# Substitutions in an antibody Fv against a Cetobacterium HMA domain-containing protein

The target was an HMA domain-containing protein from Cetobacterium: MKKTIWIKNFVSRENADNIKSVFTDIKEVDSITVDYDARTVVLKTSEVFSDAKIRELFKRANSTYEILKIE

The starting Fv had a heavy chain (HC) and a light chain (LC), each numbered sequentially: VH: QVQLQQPGTDLVKPGASVKLSCKASGYIDTKIFFHWVKQRPGQGLEWIGNIHLGNGVINQNEKFKNKATLTVDKSSSTAYMHLSSLTSEDSAVYYCAILFEGEEYWGQGTTLTVSS VL: DIVMTQSQKFMSTSVGDRVSVTCKASQNVKKLVAWYQQKPGQSPKALIYSASHRFSGVPDRFTGSGSGTDFTLTISDVQSEDLTEYFCEQFYGYPWTFGGGTKLEIK

A model of the two together, with the target as the first chain:
Amino acid sequence: MKKTIWIKNFVSRENADNIKSVFTDIKEVDSITVDYDARTVVLKTSEVFSDAKIRELFKRANSTYEILKIE
Amino acid sequence: QVQLQQPGTDLVKPGASVKLSCKASGYIDTKIFFHWVKQRPGQGLEWIGNIHLGNGVINQNEKFKNKATLTVDKSSSTAYMHLSSLTSEDSAVYYCAILFEGEEYWGQGTTLTVSS
Amino acid sequence: DIVMTQSQKFMSTSVGDRVSVTCKASQNVKKLVAWYQQKPGQSPKALIYSASHRFSGVPDRFTGSGSGTDFTLTISDVQSEDLTEYFCEQFYGYPWTFGGGTKLEIK
Repeated sequence: MKKTIWIKNFVSRENADNIKSVFTDIKEVDSITVDYDARTVVLKTSEVFSDAKIRELFKRANSTYEILKIE
Repeated sequence: QVQLQQPGTDLVKPGASVKLSCKASGYIDTKIFFHWVKQRPGQGLEWIGNIHLGNGVINQNEKFKNKATLTVDKSSSTAYMHLSSLTSEDSAVYYCAILFEGEEYWGQGTTLTVSS
Repeated sequence: DIVMTQSQKFMSTSVGDRVSVTCKASQNVKKLVAWYQQKPGQSPKALIYSASHRFSGVPDRFTGSGSGTDFTLTISDVQSEDLTEYFCEQFYGYPWTFGGGTKLEIK
């Protein structure tokens, strides 16, 4: 599964990079790419993650952000 | 259903101050930003700034640094904007907005009139 | 501050036409542009995020395009309710800034 998380607001580059730490240890996550300048997070997984699950995982991050859409 | 409640109108004299409010109702969480936008009659939209409900982080347009002070009350899910030293240039509609679960919600706006 | 320029304040069109509203940024803002619709006496309504993606419930006749400095909102098969005002906004850098608006009018 590939999802693009469109971001309206990241507080800082360091704050944005903190998103990765939540996903690093999840077995079903193949990759996560945070692009601060494009305001995107691209998530690739071996199984389907619901939008609600993705939002919940983001809430665990030590980060302040504002999500536009998950597609 | 999420709604943002703003007072409809306020009439004030030059030199005074006013505190505008924006209350979110319905199911929301504290991990949201309240955005404030100014619209003068016949003019475009100006972004004033935002404030995070949960941790109080503020991002503000430098143009409004000495005009607007943003605060929140987490327990009531309410954002406030204090406008000081009012002039006719401050007469406008002031909107609040949030982005929650992929949807943008806007208040109806408060029409502020500063008249002598 | 990043200046967003909508060079035409007014545009004339007819129901059923195709119209394009343009917006130019004073610097590269990548794809970090949104489009808003505002009807008289109402708050703005978000139509497009990140240059080309529609918000939920926005009709397919609204399409966004562009990147860098040049952005376009295209309305195909214009409806009577579309004859109102449109604003672009950049959210690439603080302060976030809006274009001056373009009002669509009946021809």

Nothing was measured experimentally; all structures and binding effects were computational predictions.

## 1. HC H35K, HC E101Q and LC L32R

In the starting design, HC H35 hydrogen-bonded to target E66, HC E101 grazed target R55, and LC L32 lay against target R39. The affinity of the variant carrying HC H35K, HC E101Q and LC L32R was predicted to sink far below that of the start. No reliable binding mode emerged, so the cause remained unresolved.

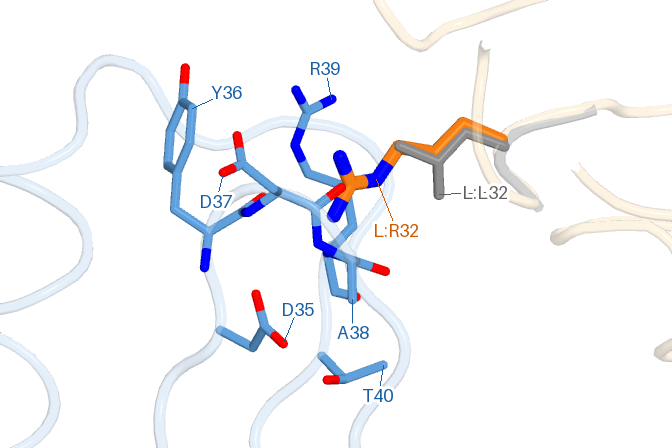
LC L32R is overlaid on the earlier design's pose near target D37, A38 and R39, with the old side chain gray, the new one orange and target residues blue. These views use one predicted model apiece and draw its polar contacts as dashes; the text goes by what most predictions agree on, which may be fewer bonds.

## 2. HC F33G, LC L32S and LC Y92D

HC F33G removed a ring that touched target N9, T64 and E66, while LC L32S and LC Y92D changed two neighbors of target R39. The calculations suggested much poorer binding, and the complex could not be modelled with confidence. Glycine may have left a gap, but its effect was not isolated.

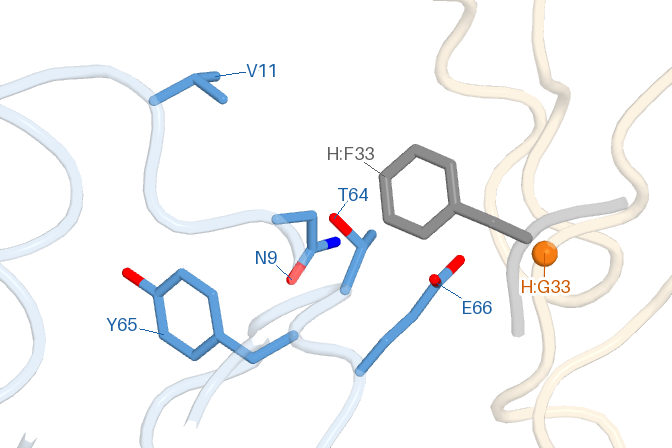
HC F33G is shown with target N9, T64 and E66.

## 3. LC S50P, LC S56G and LC Y92D

LC S50 touched target W6, LC S56 hydrogen-bonded to target K69, and the LC Y92 backbone bonded to target R39. Introducing LC S50P, LC S56G and LC Y92D decreased predicted affinity. Proline and aspartate preserved their positions' contacts, but glycine lost the K69 bond. Although the LC R54 backbone picked up K69, hydrogen bonds to target K8 and T64 disappeared, possibly outweighing that gain.

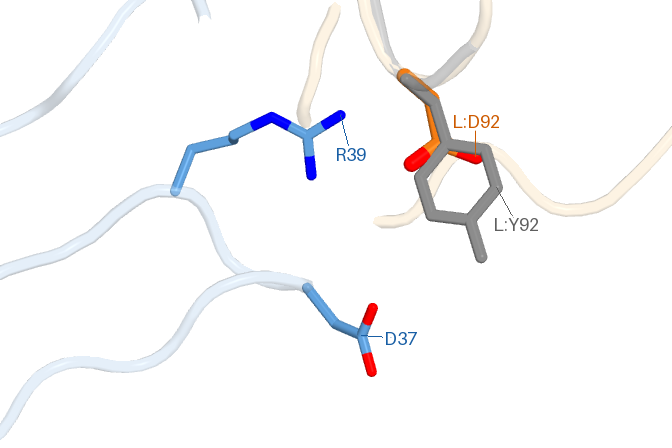
LC Y92D is shown with target D37 and R39.

## 4. HC D29E, HC E101K and LC Y49F

HC D29 formed a salt bridge with target K59, and HC E101 scarcely reached target R55. Framework residue LC Y49 rested against target W6, L68 and K69 and hydrogen-bonded to E71. With HC D29E, HC E101K and LC Y49F in place, the target was predicted to be held more tightly, and this became the best design so far.

HC E29 retained the salt bridge, and HC K101 lay along target R55, presumably using its hydrocarbon stem. LC F49 kept the ring contacts without the E71 bond. The bonds from LC H53 to target E71 and HC N55 to target T64 also vanished. Packing may have compensated, but this step could not apportion credit.

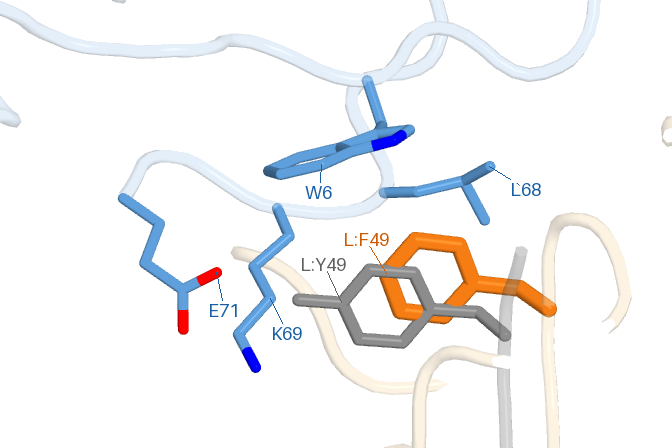
LC Y49F is shown with target W6, L68, K69 and E71.

## 5. HC L99V, LC L32F and LC W96S

HC L99V shortened a side chain touching target K8, E66 and L68, LC L32F enlarged one beside target R39, and LC W96S removed a ring against target K8 and N9. Predicted affinity fell far below that of the best design so far. No dependable structure was obtained, although two smaller side chains could have left K8 poorly enclosed.

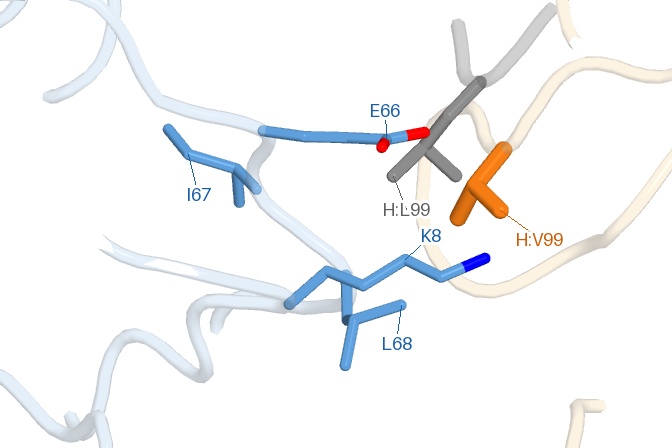
HC L99V is shown with target K8, E66, I67 and L68.

## 6. LC F49Y, LC S50E and LC Y94W

LC F49 contacted target W6, L68 and K69, LC S50 brushed target W6 and L68, and LC Y94 now met target V11. Modelling LC F49Y, LC S50E and LC Y94W together suggested much poorer binding. The variant's placement was too uncertain for contacts to explain the loss.

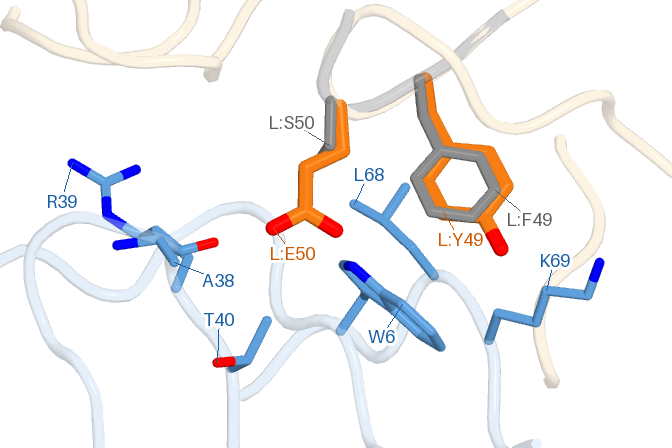
LC F49Y and LC S50E are overlaid on the earlier design's pose near target W6, L68 and K69.

## 7. HC L99M, HC G102S and LC L32M

HC L99 sat against target K8, E66 and L68, HC G102 skimmed target R55, I67 and L68, and LC L32 touched target R39. Introducing HC L99M, HC G102S and LC L32M greatly decreased computed affinity.

HC S102 gained hydrogen bonds to target R55 and the I67 backbone, and LC M32 additionally reached target A38, but HC M99 lost contact with target K8. These mostly added contacts did not explain so large a decline.

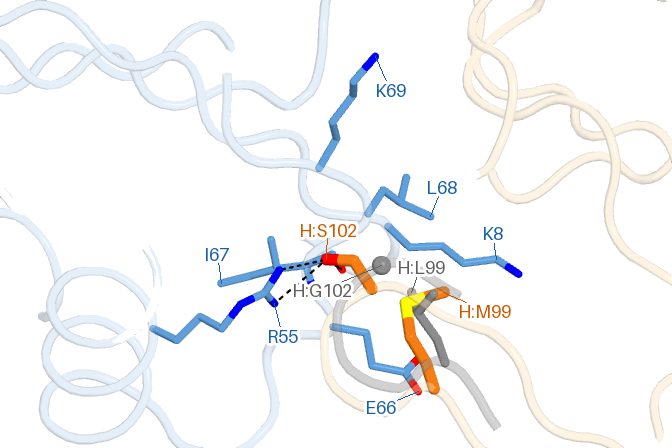
HC L99M and HC G102S are shown with target K8, R55, E66, I67 and L68.

## 8. LC F91W

LC F91W enlarged a CDR-L3 residue whose ring met target K8 and L68 and whose backbone hydrogen-bonded to target R39. With this substitution, the target was expected to be held more weakly. Tryptophan touched all three residues, but the backbone bond was lost and LC F49 no longer met L68. The larger ring probably disturbed a close fit.

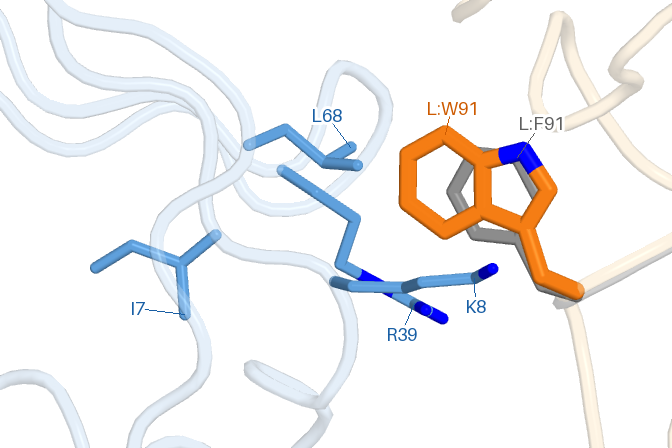
LC F91W is shown with target K8, R39 and L68.

## 9. LC F49Y

LC F49Y alone restored the hydroxyl on the ring facing target W6, L68 and K69. The variant's predicted affinity dropped below that of the best design so far, isolating a preference for phenylalanine.

The bonds from LC Y49 to target E71 and HC N55 to target T64 returned, and HC V57 reached target V11, but LC F91 lost its backbone bond to target R39. The hydroxyl's bond may not have repaid the cost of shedding water or shifting nearby contacts.

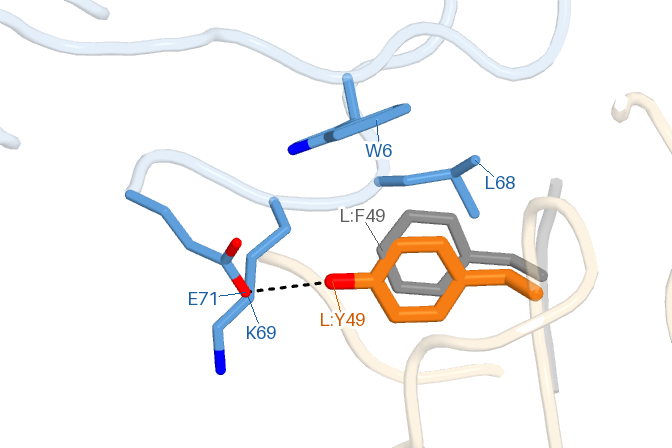
LC F49Y is shown with target W6, L68, K69 and E71.

## 10. HC F33N

HC F33N replaced a CDR-H1 ring lying against target T64 and E66 with a small amide. The calculations suggested better binding, and the substitution joined those from step 4 in the best design so far. Asparagine kept the E66 contact and hydrogen-bonded to the T64 backbone. This polar target loop probably suited a side chain that could satisfy a backbone group as well as cover it.

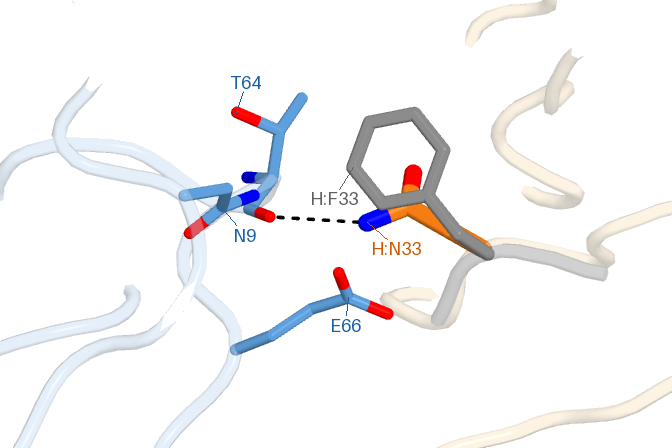
HC F33N is shown with target N9, T64 and E66.

## 11. LC W96E

The ring of LC W96 flanked target K8 and N9. Introducing LC W96E sharply decreased predicted affinity. Glutamate formed a salt bridge with K8, but that lysine lost its salt bridge to LC E89 and its hydrogen bond to LC Y36. Because LC E89 and HC E104 already supplied negative charge, another acid probably competed with existing partners while removing an aromatic wall.

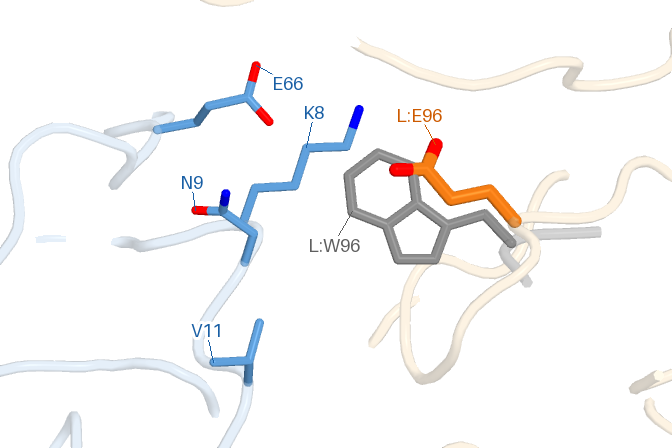
LC W96E is shown with target K8, N9, V11 and E66.

## 12. HC L99H

HC L99H placed a polar ring at a CDR-H3 position that now contacted target E66, I67 and L68. With histidine there, the target was predicted to be held less tightly. The new residue kept those contacts and bonded to the I67 backbone, and HC N33 gained a bond to target E66. Losing the HC E104 salt bridge to target K8 and the HC K101 contact with target R55 may have cost more.

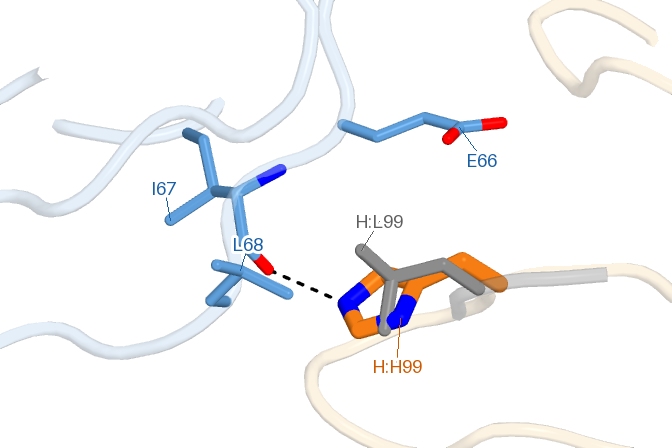
HC L99H is shown with target E66, I67 and L68.

## 13. HC L99I, HC K101R and LC L32T

HC L99I reshaped the side chain against target E66, I67 and L68, while HC K101R and LC L32T changed the partners of target R55 and R39, respectively. Computed affinity sank far below that of the best design so far.

The R55 and R39 contacts persisted, but HC I99 traded target I67 and L68 for K8. LC F91 also lost target L68, and the HC E29 salt bridge to target K59 broke. Poorer coverage of L68 plausibly contributed, though no substitution was isolated.

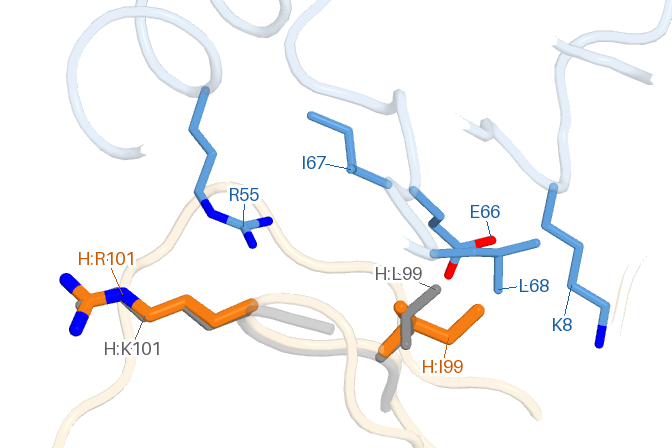
HC L99I and HC K101R are shown with target K8, R55, E66, I67 and L68.

## 14. HC K31Y, LC L32F and LC Y92G

HC K31 touched target K59 and S63, bonding to K59 through its backbone, while LC L32 and the LC Y92 backbone engaged target R39. Modelling HC K31Y, LC L32F and LC Y92G suggested poorer binding.

HC Y31 reached target F58 and hydrogen-bonded to S63 and the Y65 backbone. LC F32 added target A38, LC G92 kept its backbone bond, and LC K30 formed a salt bridge with target D37. These gains may have been outweighed by losing the HC E29 bridge to target K59 and the LC Y36 bond to target K8.

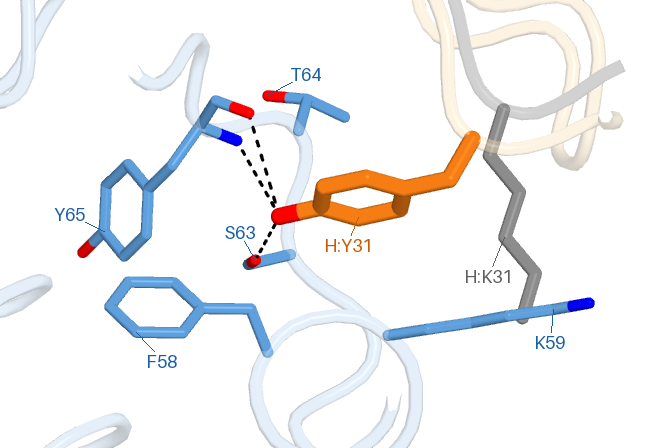
HC K31Y is shown with target F58, K59, S63 and Y65.

## 15. HC N33S, LC F49L and LC Y94N

HC N33 bonded to the target T64 backbone, LC F49 covered target W6, L68 and K69, and LC Y94 touched target V11. Introducing HC N33S, LC F49L and LC Y94N greatly reduced predicted affinity. All three replacements were smaller and may have fallen short of their partners, but no trustworthy structure was available to show this.

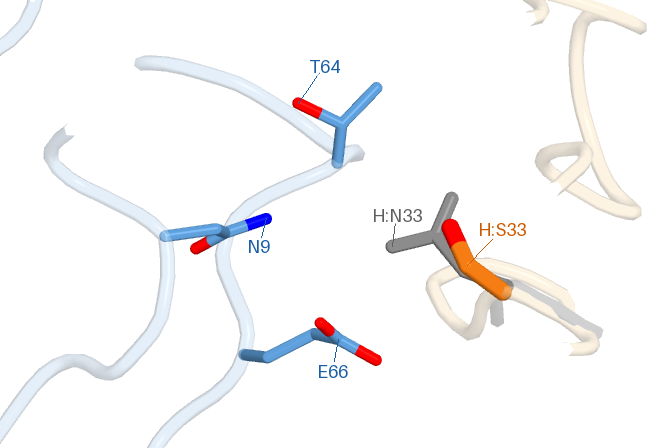
HC N33S is overlaid on the earlier design's pose near target N9, T64 and E66.

## 16. HC E29D, HC N55F and LC S50I

HC E29 paired with target K59, HC N55 lightly touched target S63 and T64, and LC S50 met target W6. With HC E29D, HC N55F and LC S50I, the target was expected to be held far more weakly.

The salt bridge survived, HC F55 reached target N62, and LC I50 added target L68. However, HC K31 and HC H52 lost contacts with target S63, including a bond to its backbone, suggesting that added bulk unsettled the fit along this loop.

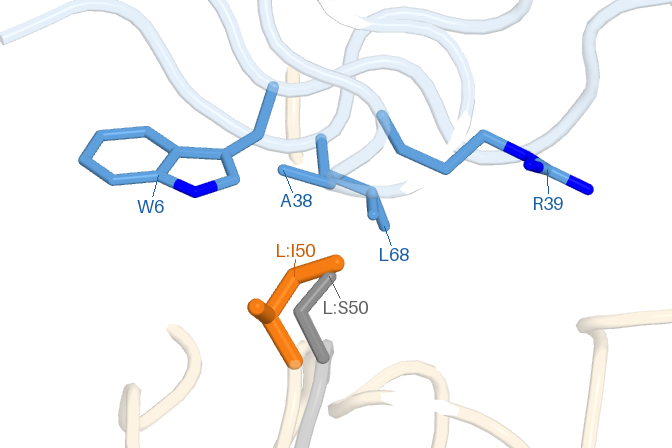
LC S50I is shown with target W6, A38, R39 and L68.

## The best design and what the predictions favored

The best design overall, reached in step 10, carried HC D29E, HC F33N, HC E101K and LC Y49F and was predicted to bind far better than the start.

Its sequence was: VH: QVQLQQPGTDLVKPGASVKLSCKASGYIETKINFHWVKQRPGQGLEWIGNIHLGNGVINQNEKFKNKATLTVDKSSSTAYMHLSSLTSEDSAVYYCAILFKGEEYWGQGTTLTVSS VL: DIVMTQSQKFMSTSVGDRVSVTCKASQNVKKLVAWYQQKPGQSPKALIFSASHRFSGVPDRFTGSGSGTDFTLTISDVQSEDLTEYFCEQFYGYPWTFGGGTKLEIK

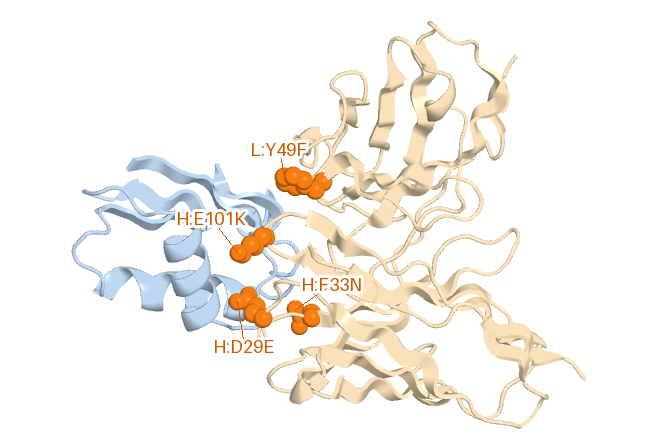
The final complex is shown with the target pale blue, the binder pale orange and side chains that differ from the start as orange spheres.

The predictions favored enclosing target K8 with the acids LC E89 and HC E104, the hydroxyl of LC Y36, and the rings of LC F91 and LC W96. Around target L68 they favored closely fitting nonpolar side chains, particularly HC L99 and LC F49. The target's S63 to E66 stretch suited polar partners: a small amide at HC 33, alongside HC H35 and HC H52. An acid at HC 29 faced target K59, HC K101 met target R55, and LC L32 met target R39, although their individual contributions were not isolated.

The predictions argued against an acid at LC 96, a larger ring at LC 91, a hydroxyl at LC 49 and histidine at HC 99. New hydrogen bonds or salt bridges generally brought no predicted benefit when established contacts with target K8, R39, K59 or L68 were lost in exchange.